Mutating a minibinder against an OmpH family outer membrane protein

The surface covered by this 90-residue minibinder was mostly helical. Near the target's N-terminus, two helical stretches and the loop between them offered hydrophobic side chains interspersed with acidic ones, and residues from farther along the chain added a patch of isoleucines and asparagines. The target was an OmpH family outer membrane protein from Bacteroidota, or possibly one domain of it. All structures and binding outcomes here were computed, not measured.

Target sequence: MKYYNEKIILSLIIIASSAVAFSQTNTEDVDMIQAAFGKEKKALMSEYVKLDADKKDAFWNLYDQYETERKELGKKRIALINKYAENYTSMDDAKTTELIKEMSKISSDYEKLMSSYFAKLSKAAGAKPAAQFYQMEAYLLSVIRVEIMNNIPFIGELDY

Starting binder: MTKEERKERYYARLRQYLELAYPLVDATPEQQEAVAAQMSFPAAIVLMLVLAAFQAKKDEIDREHPGRPLTPEDLDRIWEYLQEVFPPPQ

Structure prediction before any mutation:
Amino acid sequence: MKYYNEKIILSLIIIASSAVAFSQTNTEDVDMIQAAFGKEKKALMSEYVKLDADKKDAFWNLYDQYETERKELGKKRIALINKYAENYTSMDDAKTTELIKEMSKISSDYEKLMSSYFAKLSKAAGAKPAAQFYQMEAYLLSVIRVEIMNNIPFIGELDY
Amino acid sequence: MTKEERKERYYARLRQYLELAYPLVDATPEQQEAVAAQMSFPAAIVLMLVLAAFQAKKDEIDREHPGRPLTPEDLDRIWEYLQEVFPPPQ
């Protein structure tokens, strides 16, 4: 545990006063999340997927195409979570139903996208590298989803 | 808006995160979370990612120069690293 000092205490006061600039969503914030996540994910993926040398270009070209499409779904997920976080104290039955439908649709679209690219990658580089992609991708996306859920109350959790 | 104007806005926003992170990096996790709680959900995530990247680079610099406070040149190295972690969209 770090010791507090006068510089840190004064800085925290200044930061609290400046936090208003970060109270609204900027388009750039979502792009930063996806850039950082995508870079780290590709690094991990490249360590785990075993590819013959002559398959690397085809595999990674398809992977980058997949990532472009996944980032669009990621934008939708982040936007939906942010909308819920801003409005959770005013959720009625209609808004709650709409939220669950949107969450379910996004999850379905992720599965369709991953299955589609498993097929493309399998054809381009073989079933084993494609399965390594699919299993690692599913794992990493699940880790991120759990982390997000840990920071958002469940419906009704804060009613009391 | 042009591609170059979007990139400039992106880097301007990332610079705001660096400025916020600098005084916060040595704060406790509880204090960092307290600041993040006042932010929108996406902004809070970016702050935590920036803090992690800042700390990683700071640890590298601290190994090179033990006991030395960060210099302006060190902050430039951290800024360059943040640009690598958060590449602008294509």

In the starting model, binder helix 1 formed salt bridges from R9 to target E28 and from R13 to target D29, and lay against target F22 and M32. The loop before helix 3 made a backbone hydrogen bond from binder S40 to target F22, while F41 and P42 reached the patch around target N82. The binder's C-terminal end ran past target A35, A36 and K39. Each mutant was built on, and compared with, the best design so far, called the incumbent. All mutations were in the binder.

Making Y17R, T28D and P89R together sent predicted binding sharply down. In helix 1, Y17 had rested against target F22 and M32 and hydrogen-bonded to D29. Of the two loop residues, P89 had touched target D31 and T28 had no steady partner. The mutant could not be placed reliably on the target. Losing a tyrosine that served both hydrophobic and polar neighbours was a plausible cause, though it was not tested alone.

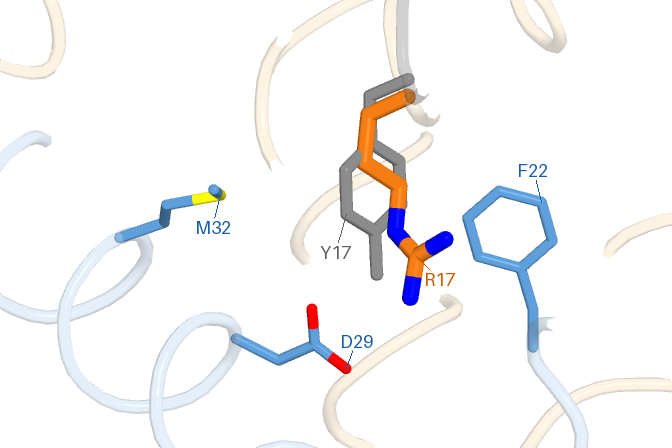
Y17R laid onto the earlier pose near target F22, D29 and M32, with the old side chain gray, the new one orange and target residues blue. Dashes in these pictures mark polar contacts in a single prediction; a bond that most other predictions lack is treated as absent in the text.

The M48K, P87G mutant showed improved predicted binding and became the incumbent. In helix 3, M48 had made no lasting contact, whereas lysine, with its terminal amine, hydrogen-bonded to target N151. In the tail, G87 traded proline's packing against target A35 for a backbone hydrogen bond to K39, which binder E84 gave up. Binder I45 also reached target I148, and V85 reached A36. Either mutation could have supplied the gain.

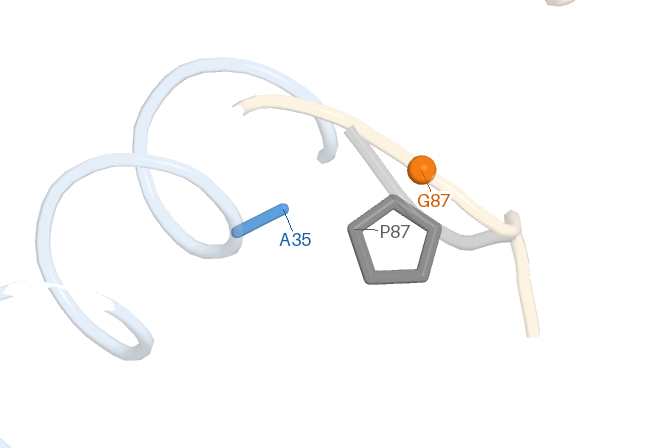
P87G beside target A35.

In predicted binding, the F41S, V85F mutant was impaired. At the start of helix 3, F41 had nestled among target I81, N82, I148, N151 and I152, and the small, polar serine held on to none of them. In helix 4, F85 simply met target A36 as valine had. Binder K48 also lost its hydrogen bond to N151. The emptied hydrophobic patch seemed the likelier cause.

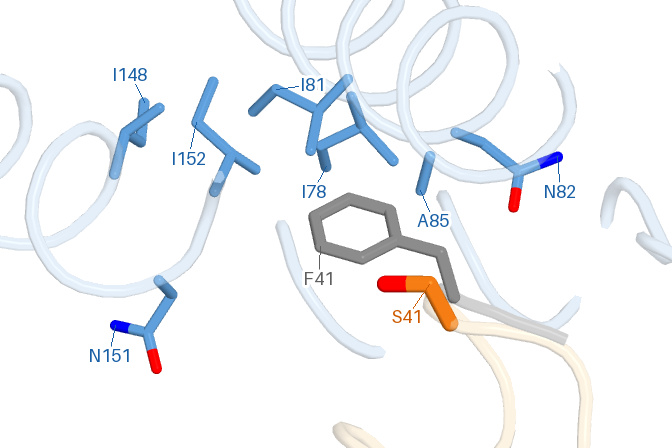
F41S among target I81, N82, I148, N151 and I152.

With M39N and V85I in the binder, predicted binding went down. The loop methionine had leaned on target F22, but asparagine only grazed that area, and neighbouring S40 lost its backbone bond to F22. Binder R13 also let go of the target A21 backbone. Since I85 kept the contact with target A36, a loosened loop was the more natural reading.

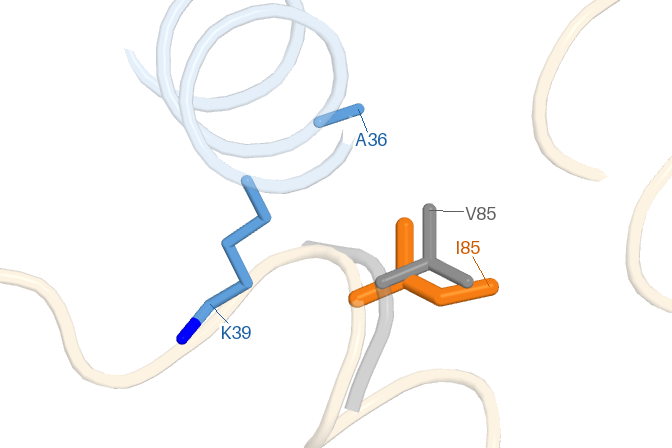
V85I near target A36 and K39.

The R6K, S40N, F41V mutant showed reduced binding in the model. Position 6 in helix 1 had no steady target contact before or after. N40 added hydrogen bonds to the backbone of target F22 and Q24, while V41 exchanged the ring's broad packing for contact with N82, including a backbone hydrogen bond. Binder Q16 slipped off F22. These mixed changes did not single out a cause.

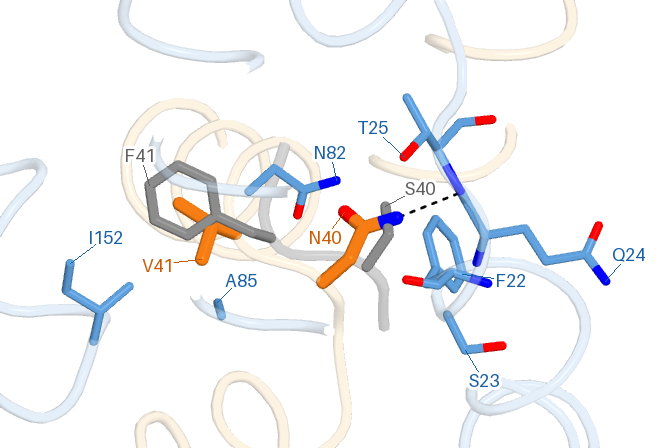
F41V and S40N with target F22, Q24, N82 and I152.

As for computed binding, the A43S, A52S mutant was essentially unchanged, and the incumbent stayed. Both positions lay in helix 3, but only 43 engaged the target. Serine there kept alanine's contact with target F22 and added a hydrogen bond to D29. A new hydrogen bond often just replaces one to water, which may be why no benefit appeared.

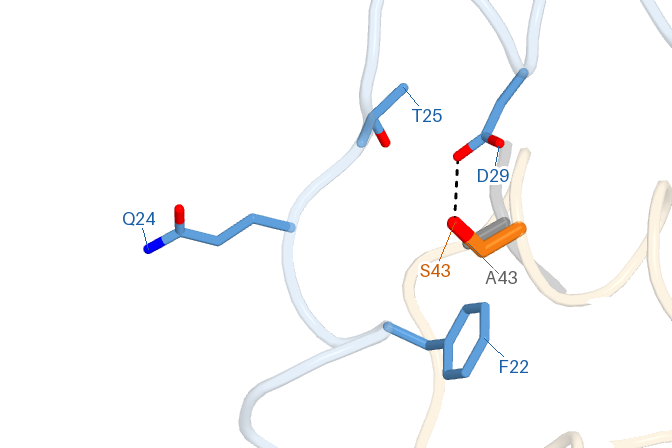
A43S near target F22, Q24, T25 and D29.

When F41V was made alone, predicted binding went up, giving a new incumbent. Valine surrendered most of phenylalanine's contacts but still touched target I152, and its backbone hydrogen-bonded to N82. Binder E84 also regained its bond to target K39. A compact hydrophobic residue may have let helix 3 seat better. The earlier setback with F41V therefore appeared to depend on the accompanying R6K, S40N or both.

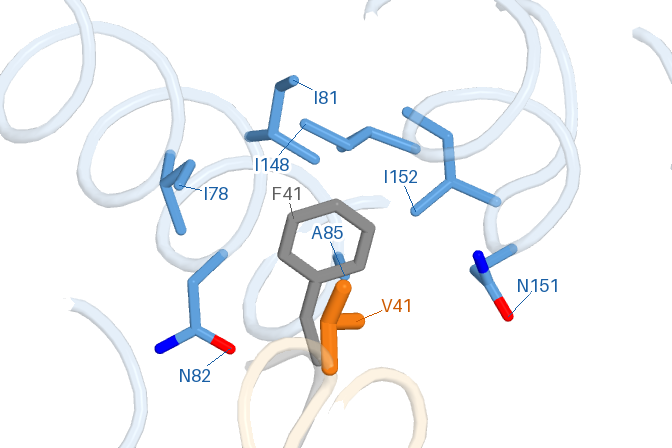
F41V among target I81, N82, A85, I148 and I152.

The Q38I, S40Y mutant showed greatly reduced predicted binding. Position 38 in helix 2 only skimmed the target either way. Y40 kept serine's backbone bond to target F22 and spread along the target loop, hydrogen-bonding to D29 and the backbone of Q24 and N26. The contacts did not explain the loss, a reminder that more contact need not mean a better design.

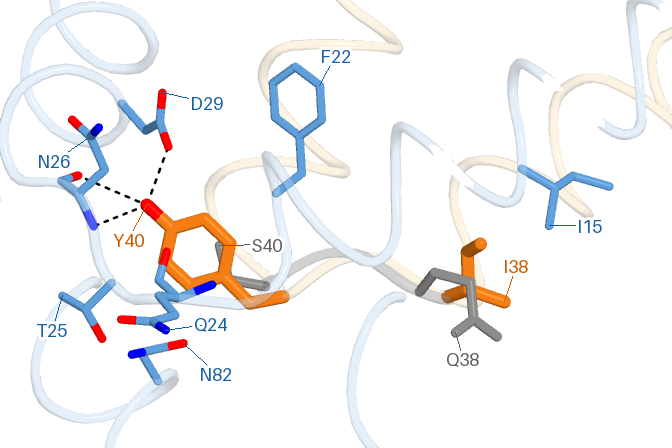
S40Y and Q38I with target I15, F22, Q24, N26 and D29.

In modelled binding, the S40N, P42V, L82F mutant was improved, and it took over as incumbent. N40 preserved the backbone bond to target F22, lay along S23, Q24 and T25, and hydrogen-bonded to N82, linking two parts of the target surface. V42 retained proline's contacts with target I78 and N82 and touched T25 in place of V30. Binder position 82, in helix 4, had no steady contact as either residue. Elsewhere, binder V41 gained target A85 and L49 gained I33. The bridging amide was an attractive explanation, but the three mutations shared the credit.

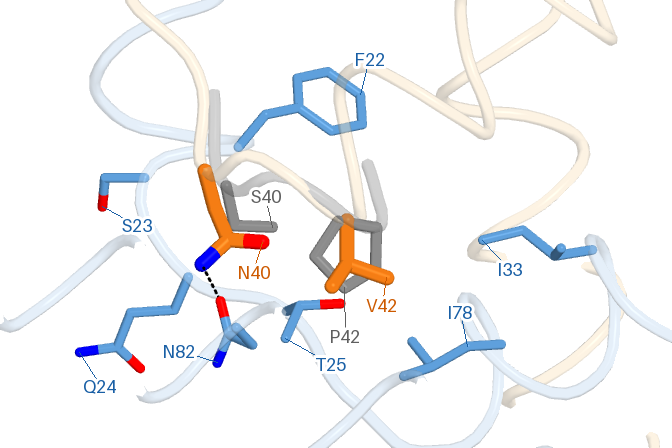
S40N and P42V with target F22, Q24, T25, I78 and N82.

Introducing L14S and V41Y made predicted binding fall steeply. L14 in helix 1 had covered target M32, and V41 had fitted against A85 and N151. No trustworthy pose emerged for the mutant. Serine would remove hydrophobic surface, and tyrosine would restore bulk where valine had outperformed phenylalanine, so both could have contributed.

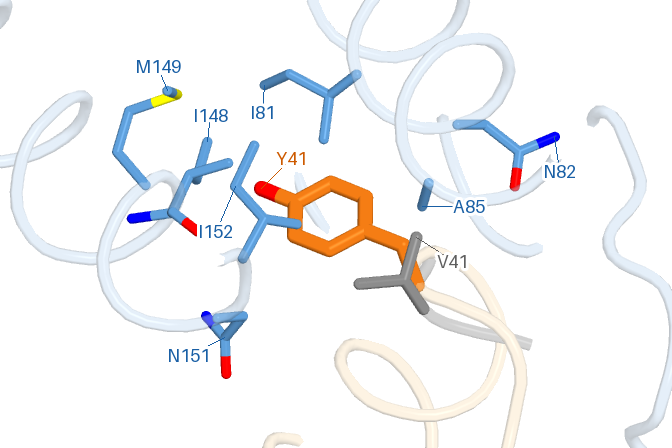
V41Y laid onto the earlier pose among target N82, A85, N151 and I152.

The V41A mutant showed reduced predicted binding. Where valine had packed against target A85 and N151, alanine only brushed them and I152, and binder R9 lost its packing with target E28. Together with F41V, this single mutation suggested a preferred size: alanine was too short to fill the site, and phenylalanine perhaps too large to sit comfortably.

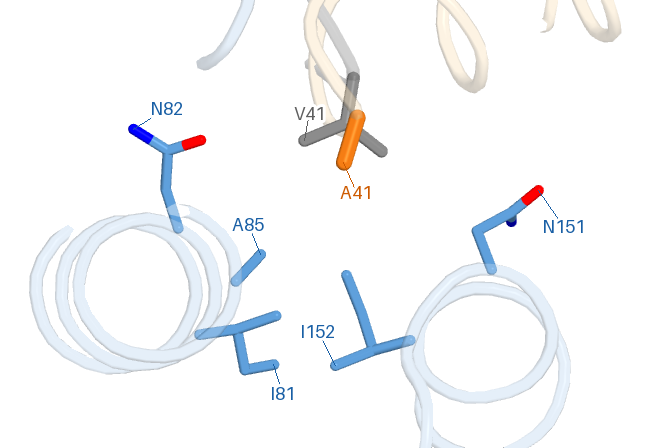
V41A near target A85, N151 and I152.

Binding of the L14A, E84P mutant was predicted to be impaired. Shortening L14 left only a glancing contact with target M32. P84 made a backbone hydrogen bond to target K39, which glutamate had scarcely reached in this incumbent. The thinner packing, or strain from a proline in helix 4, may have outweighed that bond.

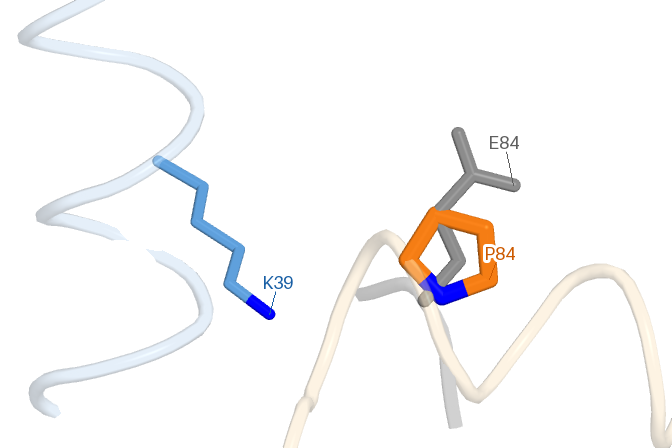
E84P beside target K39.

With L14M and G87M, predicted binding stayed about where it was, and neither was kept. M14 packed against target M32 as leucine had, while M87 brushed A35 from a position where glycine no longer had a steady partner. Binder P89 picked up target D31, and R13 lost M32. Position 14 thus seemed to tolerate another hydrophobic side chain of similar size.

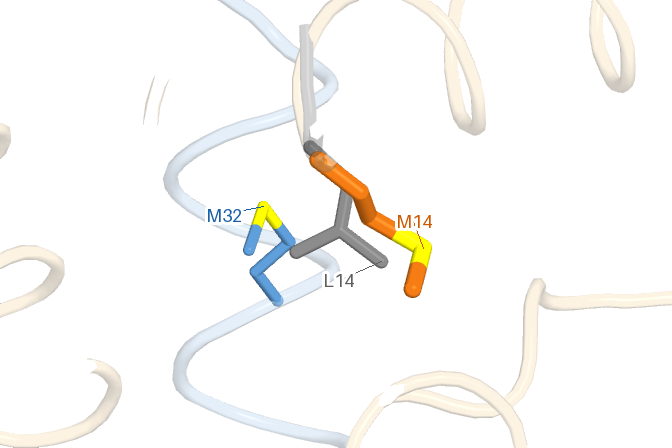
L14M beside target M32.

The L20R, A43Q mutant showed much weaker computed binding. L20 in helix 1 and A43 in helix 3 had both pressed against target F22. Arginine found no stable contact, and glutamine only grazed target S23, Q24 and D29. Binder R13 lost its bond to the A21 backbone, and V35 left target I15. Long polar side chains were probably poor replacements around the phenylalanine ring.

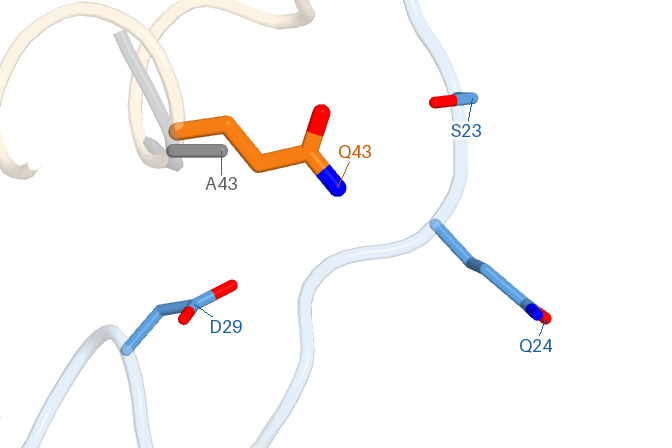
A43Q near target S23, Q24 and D29, with the old binder laid onto the new pose.

In predicted binding, the R13M, P23M, I45E mutant was severely impaired. R13 had paired with target D29 and hydrogen-bonded to the backbone of A21 and Q24, roles that methionine cannot fill. P23 in helix 1 had touched target I14, and I45 in helix 3 had packed against I33 and N151, where a charge might be costly to bury. The model gave no dependable pose, and the three effects could not be separated.

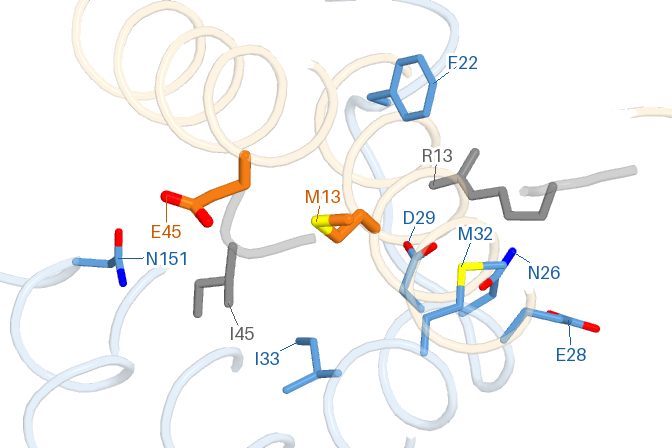
R13M and I45E laid onto the earlier pose near target F22, D29, I33 and N151.

Once L20G, Q38A and A43S were made, predicted binding dropped far below the incumbent's, with no convincing placement on the target. L20 and A43 had both contacted target F22, while Q38 had hardly reached I15 and A19. Because A43S had been tolerated in an earlier design, suspicion fell on L20G, which removed a hydrophobic side chain and could have loosened helix 1.

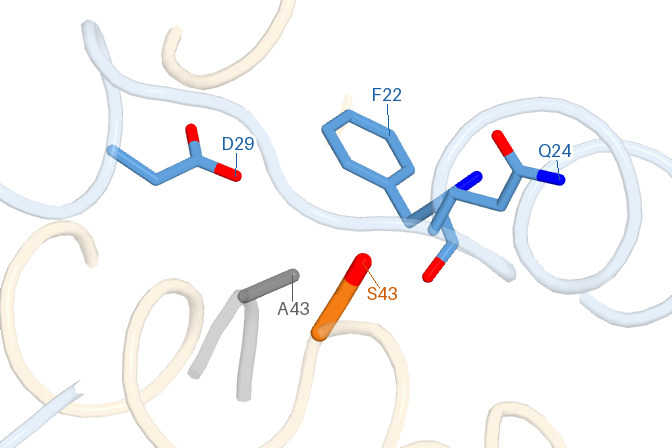
A43S laid onto the earlier pose near target F22, Q24 and D29.

The V42N mutant showed sharply reduced predicted binding. Valine had sat against target T25, I78 and N82. Asparagine instead touched I33 and hydrogen-bonded to N82, while binder N40 lost its own bond to that residue. Binder V41 also left target A85, and I45 left N151. The new amide may have competed with N40 and shifted the start of helix 3.

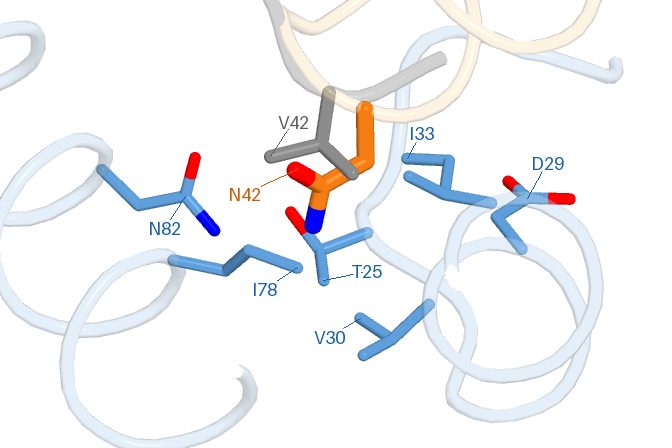
V42N among target T25, I33, I78 and N82.

The best design overall was the incumbent carrying S40N, F41V, P42V, M48K, L82F and P87G. It was predicted to bind far better than the starting design, and its interface was modelled with confidence.

Final binder: MTKEERKERYYARLRQYLELAYPLVDATPEQQEAVAAQMNVVAAIVLKLVLAAFQAKKDEIDREHPGRPLTPEDLDRIWEYFQEVFGPPQ

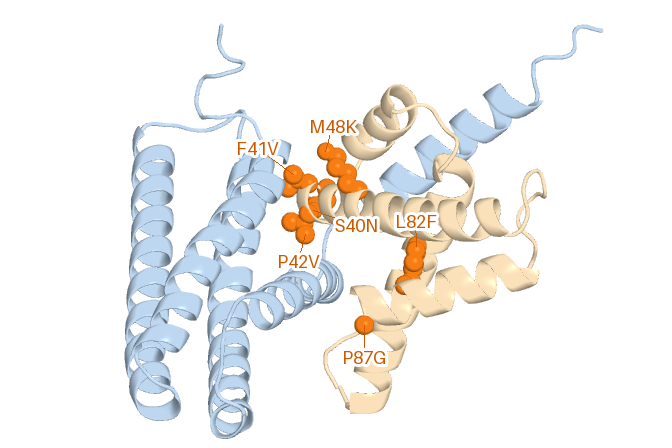
The final complex, with the target pale blue, the binder pale orange and side chains that differ from the start as orange spheres.

For this target, the predictions favored a binder that surrounded the hydrophobic side chains and gave their polar neighbours partners. Binder Y17, L20, M39 and a small residue at 43 enclosed target F22. Leucine or methionine at 14, together with Y10, V46 and F86, covered target M32, while I45 and L49 met I33. Binder R9, R13 and Y17 answered the acidic target pair E28 and D29. Support for these positions came from modelled contacts and combined mutations.

The firmest preferences, from single mutations, were for valine at binder 41 and 42, facing the patch around target N82. The favored design also had an asparagine at 40 bridging the target loop and N82, and a lysine at 48 reaching target N151, although neither was tested alone. The predictions argued against aromatic or very small residues at 41 and asparagine at 42. More tentatively, they discouraged a bulky ring at 40, the removal of R13 or Y17, and shrinking the hydrophobic side chains around target F22 and M32 or replacing them with charged ones.